The target is DPH5 from Hepatospora eriocheir, possibly a single domain of it: MIRCKNENINTKVIHNVSILNCYGCYGLYSYNFGKIISIPYFTDSWKPISFFDNIVNNYNNNLHTLCLPDIKTDENRFMSINEAIKEIEYAESVKKSNIFSLNTKLIAICRFSTDDEYVVYDTAENLLSRDFGKPLHSLIFPAKLSIIEKEMLEDLFKL

The starting design is a minibinder of 65 residues: SMKERIRRAVERFLRRVENSGDDSEKNQRIIMFLREILDILDKSGDHLSMEDLIIIIIIILALGN

Co-folded model of the target and the binder:
């Protein structure tokens, strides 16, 4: 955490800017993505779930959602994939949209978990059981996937 | 490596789509997207950058359109 703040401030800025630049530079491909959302940290007394309404709206319009887990810079806290999925699970339990279950497959993107770039396509249940390590993390909530999309994601990114 | 895994998978899918005999506009678009991924891989260095990986994922998630 402290290491990430001191040496990786430029890396974090570059990472977030690079994701948004990829999104903008490849606009033709990004028509399949809806509004980008941030997943805010819950507290014991405040559990804001409006982010999930945007996921539901994207999903119902057959659009994927890029989810950016919360960052508390003043606390050196970075929301993990596991925390993000737990908040999605909670939001589904309240909203009952029927787009998410523990069997829903998500795309977890982790920057420095191994020797190479690290991406996993697996069920929420399996993702919850795994430690994704060093920040930063991003999550894609896919819309309904075609057969070729499923096959490629399974071939490339399923453990 | 991730780069080699992506290349092998893309080449496999490209051959499958090209050999299907289906020349529909949708299949031609899939071929174009798969070739774009190969071009990104050819132009990358020894390691895929985070930018390249995210672009590849975005392209994959456009294949069903």
């Amino acid at each position: 955490m402290i290491r990430c703040k001191n040496e990786n401030i430029n890396t974090k800025v570059i990472h977030n800017v690079s994701i948004l630049n990829c999104y903008g530079c490849y606009g033709l491909y990004s028509y399949n993505f809806g509004k980008i959302i941030s997943i805010p940290y819950f507290t014991d007394s405040w559990k804001p779930i409006s982010f999930f309404d945007n996921i539901v709206n994207n999903y119902n319009n057959n659009l994927h959602t890029l989810c950016l887990p919360d960052i508390k810079t003043d606390e050196n806290r970075f929301m993990s994939i596991n925390e993000a999925i737990k908040e999605i699970e909670y939001a589904e339990s309240v909203k009952k949209s029927n787009i998410f279950s523990l069997n829903t497959k998500l795309i977890a993107i982790c920057r420095f978990s191994t020797d190479d770039e690290y991406v996993v396509y697996d069920t929420a249940e399996n993702l919850l059981s795994r430690d994704f390590g060093k920040p930063l993390h991003s999550l894609i909530f896919p819309a309904k996937l075609s057969i070729i999309e499923k096959e490629m994601l399974e071939d490339l990114f399923k453990l | 490596s991730m780069k080699e895994r992506i290349r092998r998978a893309v080449e496999r899918f490209l051959r499958r789509v090209e050999n299907s005999g289906d020349d529909s506009e949708k299949n031609q678009r899939i071929i174009m997207f798969l070739r774009e991924i190969l071009d990104i891989l050819d132009k990358s260095g020894d390691h895929l950058s985070m930018e390249d990986l995210i672009i590849i994922i975005i392209i994959i998630l456009a294949l069903g359109n």

The site is a largely hydrophobic surface with an acidic edge. One target helix presents Ile148, Met152, Leu153, Leu156 and Phe157, along with the acidic Glu149, Glu151 and Asp155. Nearby, target strands contribute Ile107, Ile109, Val119 and Ile140, and the stretch from Ser18 to Phe33 forms another side of the site.

The binder has three helices. The first lies along the target helix, offering hydrophobic side chains and arginines. The second makes more limited contact, and the third reaches across the site, mostly with isoleucines and leucines.

Each candidate is made from the best design so far, called the template, and is compared with it. All the structures and binding outcomes here come from computation, and none has been measured.

The first candidate changes serine 1 to tyrosine, phenylalanine 13 to tyrosine and leucine 63 to isoleucine. Predicted binding is greatly reduced. In the template, binder Ser1 has no lasting contact, Phe13 rests against target Ile148, Glu151, Met152 and Asp155, and binder Leu63 shares Ile148 and Met152. The candidate cannot be placed reliably on the target. An added hydroxyl or a relocated branch may fit this patch poorly, but the effects cannot be separated.

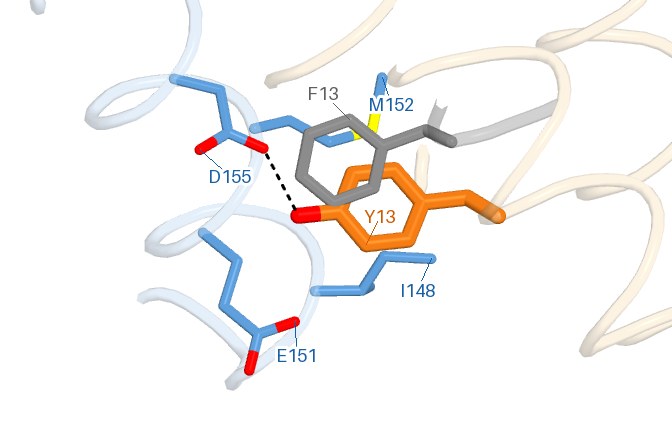
Phenylalanine 13 to tyrosine beside target Ile148, Glu151, Met152 and Asp155, with the old side chain gray, the new one orange and target residues blue. Throughout, dashed lines are the polar contacts of just the one model drawn; some don't hold up in repeat predictions, and the text doesn't count them.

Next, isoleucine 30 goes to glutamate, phenylalanine 33 to methionine and glutamate 51 to leucine. The modelled interaction gets much weaker. Binder Met33 keeps the contact with target Tyr29, but Glu30 only grazes target Ile148, where isoleucine packs, and Leu51 gives up the hydrogen bond to target Ser18. Binder Met2 and Ile54 also lose hydrophobic contacts, so the damage may be spread out.

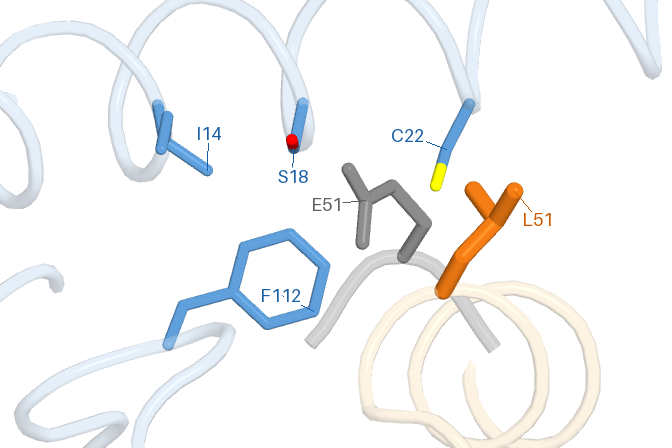
Glutamate 51 to leucine, with target Ile14, Ser18, Cys22 and Phe112.

Changing glutamate 51 to lysine, leucine 63 to lysine and asparagine 65 to phenylalanine sharply reduces predicted binding. No dependable arrangement of the complex emerges. Binder Leu63 normally covers target Ile148 and Met152, so a charge there is a plausible culprit, though the charge reversal near target Ser18 and the ring near target Asn32 could also contribute.

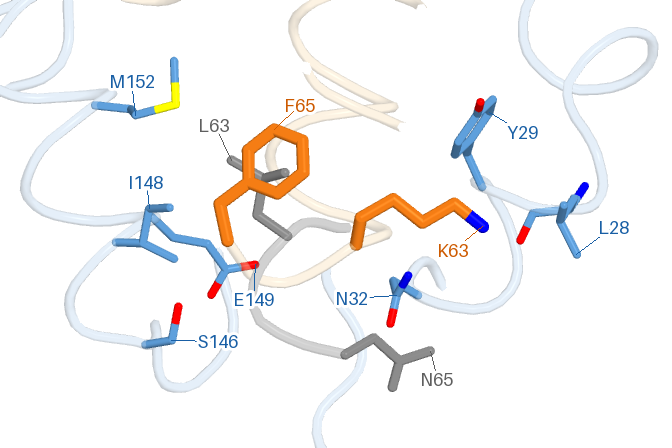
Leucine 63 to lysine and asparagine 65 to phenylalanine, overlaid on the template's pose near target Asn32, Ile148 and Met152.

With arginine 5 to lysine, glutamate 51 to alanine and asparagine 65 to histidine, predicted binding is essentially unchanged, and the template stays. Binder Lys5 preserves the hydrogen bond to the backbone of target Leu156, and His65 still meets target Asn32. Ala51 cannot hydrogen-bond to target Ser18, which suggests that this bond is dispensable and that its loss alone does not explain the earlier declines.

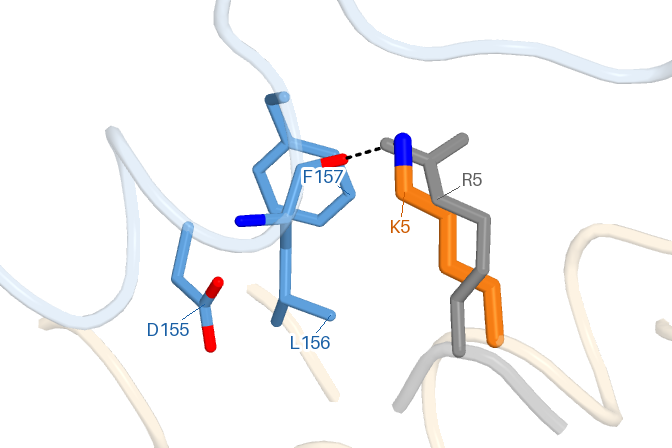
Arginine 5 to lysine beside target Asp155, Leu156 and Phe157.

Another candidate combines arginine 16 to lysine, alanine 62 to tyrosine and glycine 64 to serine. Its modelled interaction is far weaker, and its position on the target is uncertain. In the template, these binder residues respectively form a salt bridge with target Glu151, touch Tyr29 and make a backbone hydrogen bond to Glu149. Larger residues may crowd the end of the third helix, or the shorter lysine may pair less well.

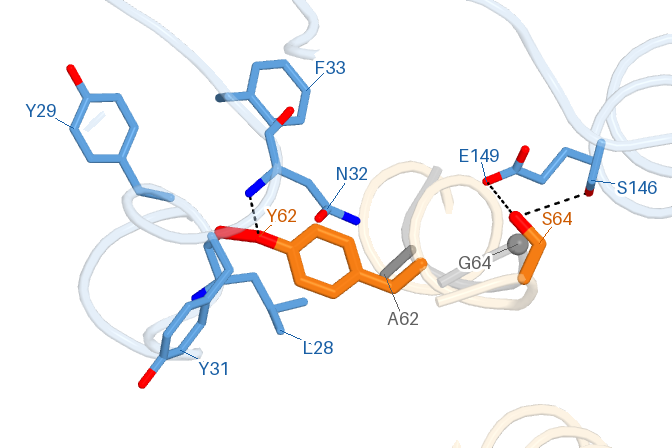
Alanine 62 to tyrosine and glycine 64 to serine, with target residues including Tyr29, Asn32 and Glu149.

Leucine 48 to proline, alone in the loop before the third helix, greatly reduces predicted binding. The leucine only brushes target Glu117, yet with proline the whole binder shifts. Binder Met2 leaves target Phe157 for Leu156, and binder Ala9 loses Leu156. Proline restricts the backbone and lacks an amide hydrogen, so it probably acts through the shape of the loop.

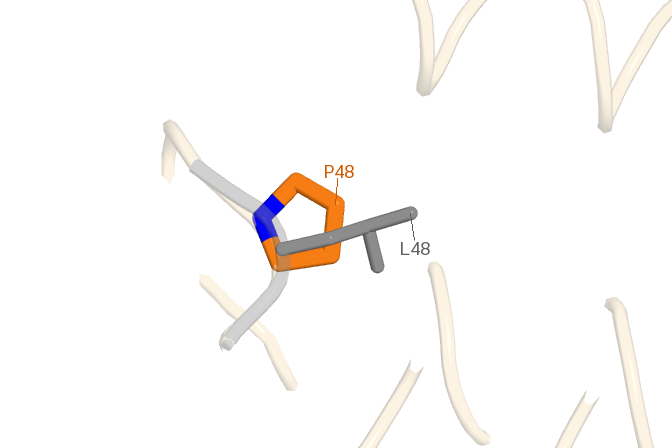
Leucine 48 to proline, with the old binder overlaid on the new pose.

Asparagine 65 to histidine, now by itself, leaves predicted binding about the same and is not kept. Either side chain lies against target Asn32, so the binder's terminal position seems to accept both polar residues.

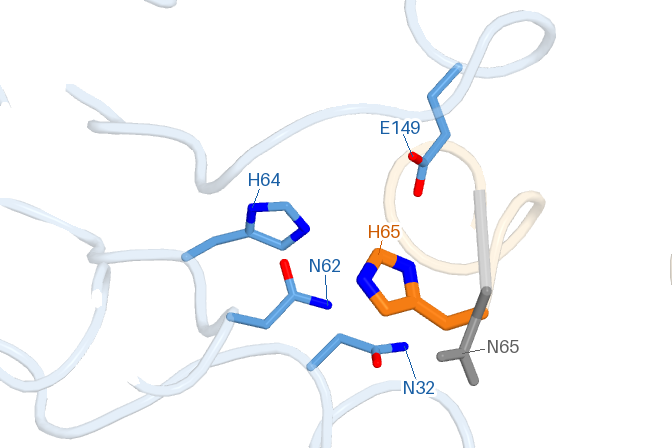
Asparagine 65 to histidine near target Asn32, Asn62, His64 and Glu149.

When alanine 9 goes to arginine, methionine 50 to histidine and glycine 64 to histidine, the modelled interaction gets weaker. Binder Arg9 adds a salt bridge to target Asp155, and His50 hydrogen-bonds to target Ser138 and the Leu136 backbone. However, position 64 loses its backbone hydrogen bond to target Glu149, binder Arg16 loses its salt bridge to Glu151, and binder Leu34 leaves Met152. The new polar contacts apparently fail to repay those they displace.

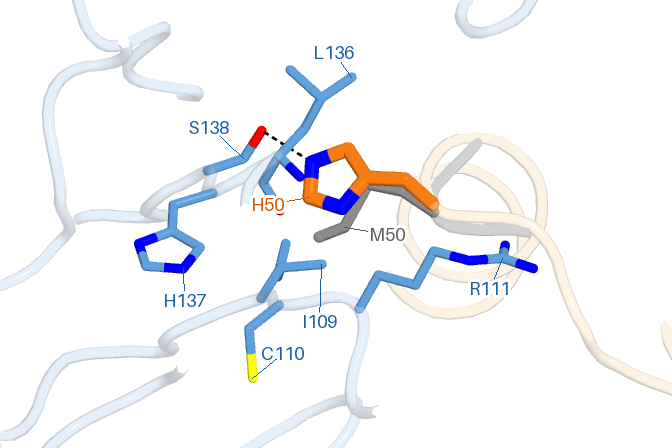
Methionine 50 to histidine near target Ile109, Leu136, His137 and Ser138, with the old binder overlaid on the new pose.

The next mutations are arginine 16 to tyrosine, phenylalanine 33 to histidine and leucine 53 to glutamine. Predicted binding is reduced. The binder shifts, with Tyr16 unable to replace the salt bridge to target Glu151 and His33 no longer reaching target Tyr29. Binder Leu53 packs against target Glu117 and Val119, whereas the polar Gln53 only skims Val119 and Leu156. Any of these losses could matter.

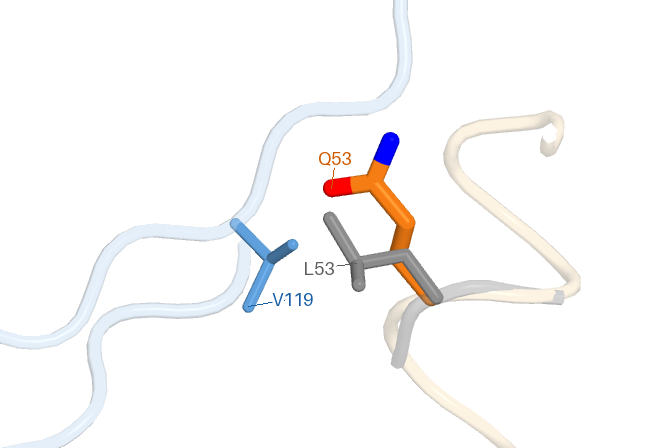
Leucine 53 to glutamine beside target Val119, with the old binder overlaid on the new pose.

Leucine 53 to lysine, with nothing else altered, makes the modelled interaction much weaker. The binder no longer settles into a trustworthy position. Here the responsible mutation is clear, and the likely reason is that lysine trades hydrophobic packing against target Val119 for a charge that is costly to bury. Having target Glu117 nearby evidently does not compensate.

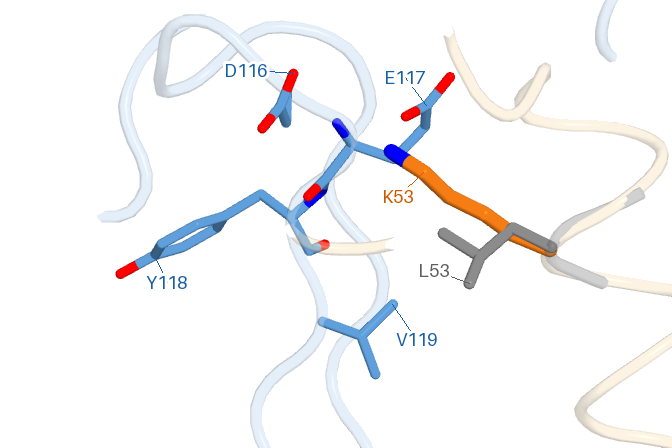
Leucine 53 to lysine, overlaid on the template's pose beside target Asp116, Glu117, Tyr118 and Val119.

Serine 49 to histidine improves predicted binding, and this candidate becomes the template. The serine, in the loop before the binder's third helix, hardly reaches target Glu117, and the histidine has no consistent partner on the target. Direct contacts do not explain the gain.

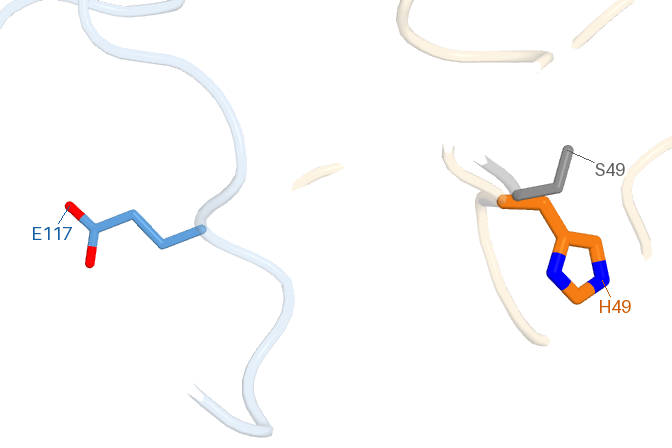
Serine 49 to histidine, with target Glu117.

On this template, glutamate 36 goes to methionine, leucine 53 to glutamate and leucine 63 to lysine. Predicted binding falls steeply, and no reliable complex results. Binder Glu36 is peripheral, but Leu53 now lies against target Tyr118, Val119 and Phe157, and Leu63 against target Ile148 and Met152. Glutamine, lysine and glutamate at 53 all accompany declines, consistent with a need for hydrophobicity, although Lys63 may share the blame here.

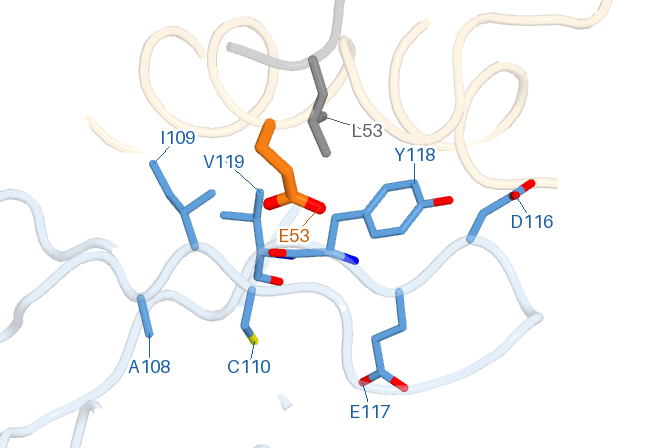
Leucine 53 to glutamate, overlaid on the template's pose near target Ile109, Glu117, Tyr118 and Val119.

Arginine 5 to alanine, arginine 16 to lysine and glutamate 36 to alanine together give a far weaker modelled interaction. The binder's placement is again unresolved. Ala5 cannot make the side-chain hydrogen bond that both arginine and lysine offer the backbone of target Leu156. Lys16, opposite target Glu151, also appears in an earlier large decline, but neither candidate isolates it.

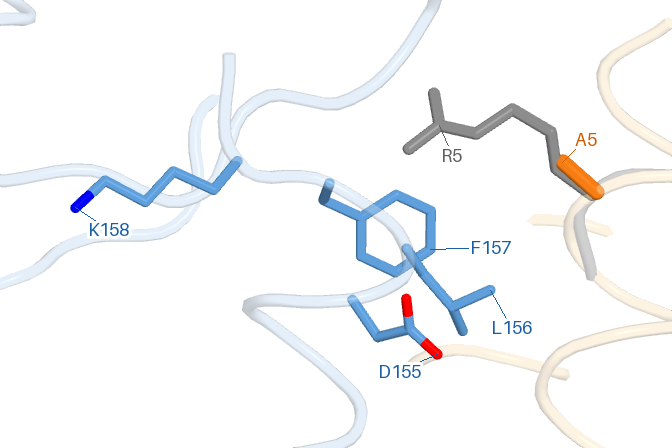
Arginine 5 to alanine, overlaid on the template's pose beside target Asp155, Leu156, Phe157 and Lys158.

Valine 10 to threonine, isoleucine 58 to alanine and isoleucine 59 to leucine come next. The modelled interaction gets stronger, and all three join the template. Binder Thr10, like valine, only grazes target Met152. Ala58 keeps target Phe33 but exchanges Cys22 and Tyr29 for Tyr31, and Leu59 likewise moves from target Tyr29 to Tyr31.

The binder also shifts as a whole. Its Met2 gains target Phe112 and Val119, while its Ile54 leaves Ile19 and its Ile57 leaves Ile109 and Val119. A smaller residue at 58 may let the third helix settle differently, but the credit belongs to the set.

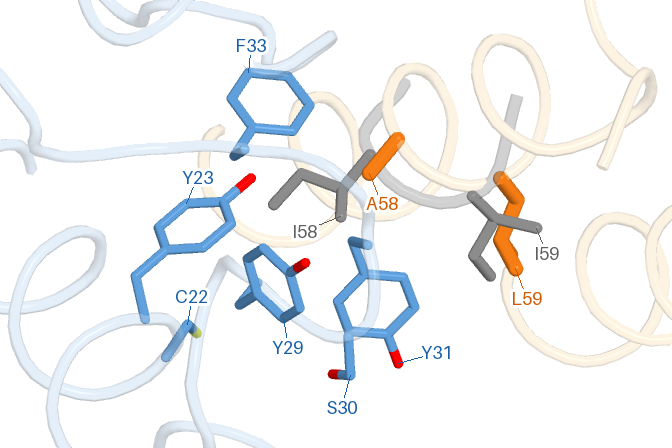
Isoleucine 58 to alanine and isoleucine 59 to leucine, with target residues including Cys22, Tyr29, Tyr31 and Phe33.

With valine 17 to alanine, isoleucine 30 to arginine and isoleucine 55 to arginine, predicted binding is improved, and the mutations are carried forward. Binder position 17 has no stable target contact before or after. Arg30 keeps the packing against target Ile148, perhaps because its hydrocarbon stem is longer than that of the glutamate tried earlier. Arg55 gives up the contact with target Cys22. These contacts offer no clear reason for the improvement.

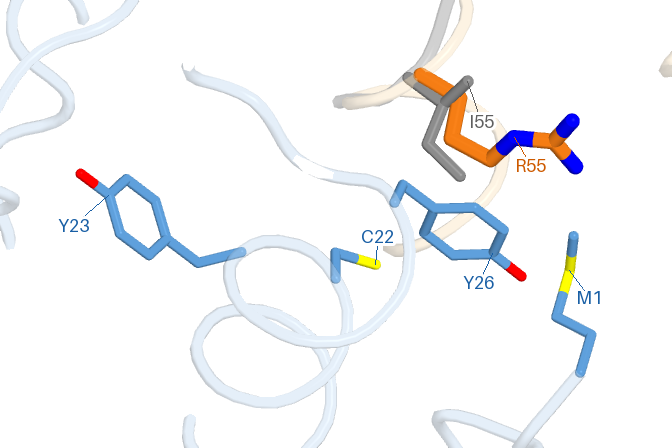
Isoleucine 55 to arginine, with target Met1, Cys22, Tyr23 and Tyr26.

A further candidate changes methionine 2 to phenylalanine, arginine 12 to tryptophan and isoleucine 57 to valine. Predicted binding is greatly reduced. Binder Phe2 retains methionine's partners and adds target Glu117, but Trp12 forfeits the salt bridge to target Asp155. The shorter Val57 keeps target Phe157 while losing Ile107 and Ile140. The lost charge pairing and thinner packing are the likeliest causes.

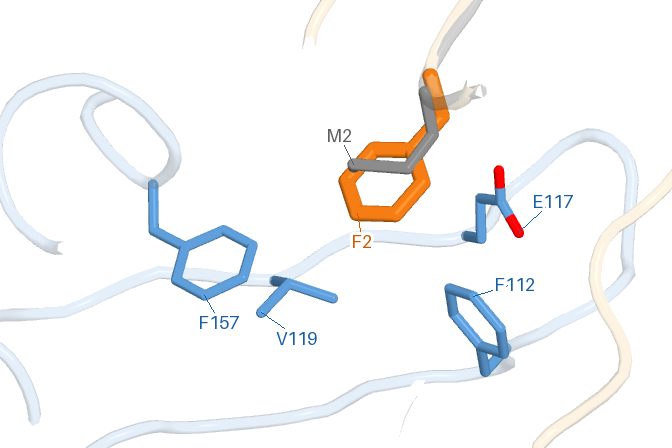
Methionine 2 to phenylalanine among target Phe112, Glu117, Val119 and Phe157.

Methionine 50 to alanine, taken alone, weakens the modelled interaction. Binder Met50 spans target Ile19, Ile109 and Phe112, whereas alanine reaches only Phe112 and Ser113. Binder Met2 also loses target Val119, and binder Leu53 loses Ile109. The long, flexible side chain probably fills hydrophobic space and supports the packing around it.

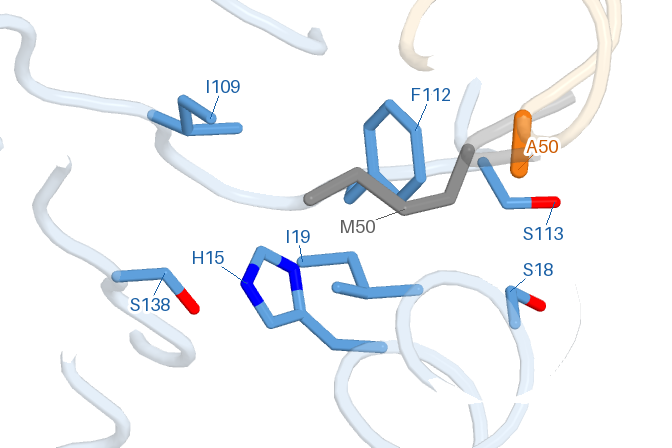
Methionine 50 to alanine, with target residues including Ile19, Ile109, Phe112 and Ser113.

The best design overall carries Thr10, Ala17, Arg30, His49, Arg55, Ala58 and Leu59. Its predicted binding is greatly improved over the start, and its interface is modelled with confidence.

Its sequence is: SMKERIRRATERFLRRAENSGDDSEKNQRRIMFLREILDILDKSGDHLHMEDLIRIIALILALGN

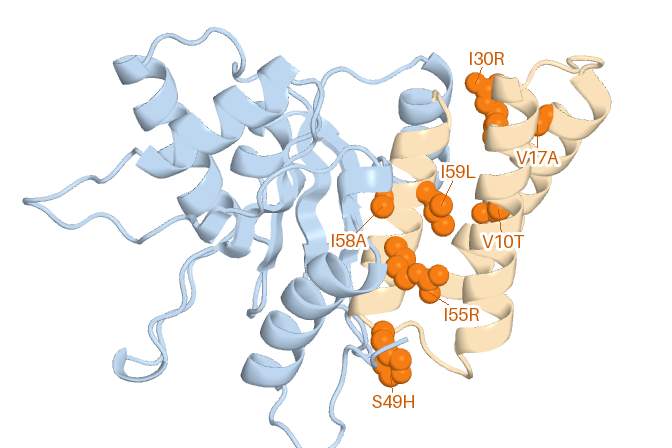
The final complex, with the target pale blue, the binder pale orange and side chains that differ from the start as orange spheres.

Against this target, the predictions favor a broad hydrophobic face, supplied mainly by the binder's third helix. A long side chain at 50 and a nonpolar one at 53 have the most direct support, from single mutations, and both end up against target Ile109 and Phe112. Binder Ile57, Ile60 and Leu61 extend this face over target Ile107, Ile140, Leu153 and Phe33, while binder Phe13 and Leu63 cover Ile148 and Met152. Binder Met2 reaches target Phe112, Val119 and Phe157. Alanine at 58 and leucine at 59, both beside target Tyr31, are favored as a set with Thr10.

At the edge, the predictions favor keeping binder Arg12 and Arg16 opposite target Asp155 and Glu151, a hydrogen-bond donor at binder position 5 for the Leu156 backbone, and glycine at 64 beside target Glu149, though this evidence comes from combined mutations. Histidine is favored at binder position 49 for no evident reason, while 51 tolerates alanine and 65 tolerates histidine. The changes to avoid are proline at 48, trimming Met50 to alanine, a charge at 53 and probably at 63, and new polar contacts that come at the expense of existing salt bridges and hydrophobic packing.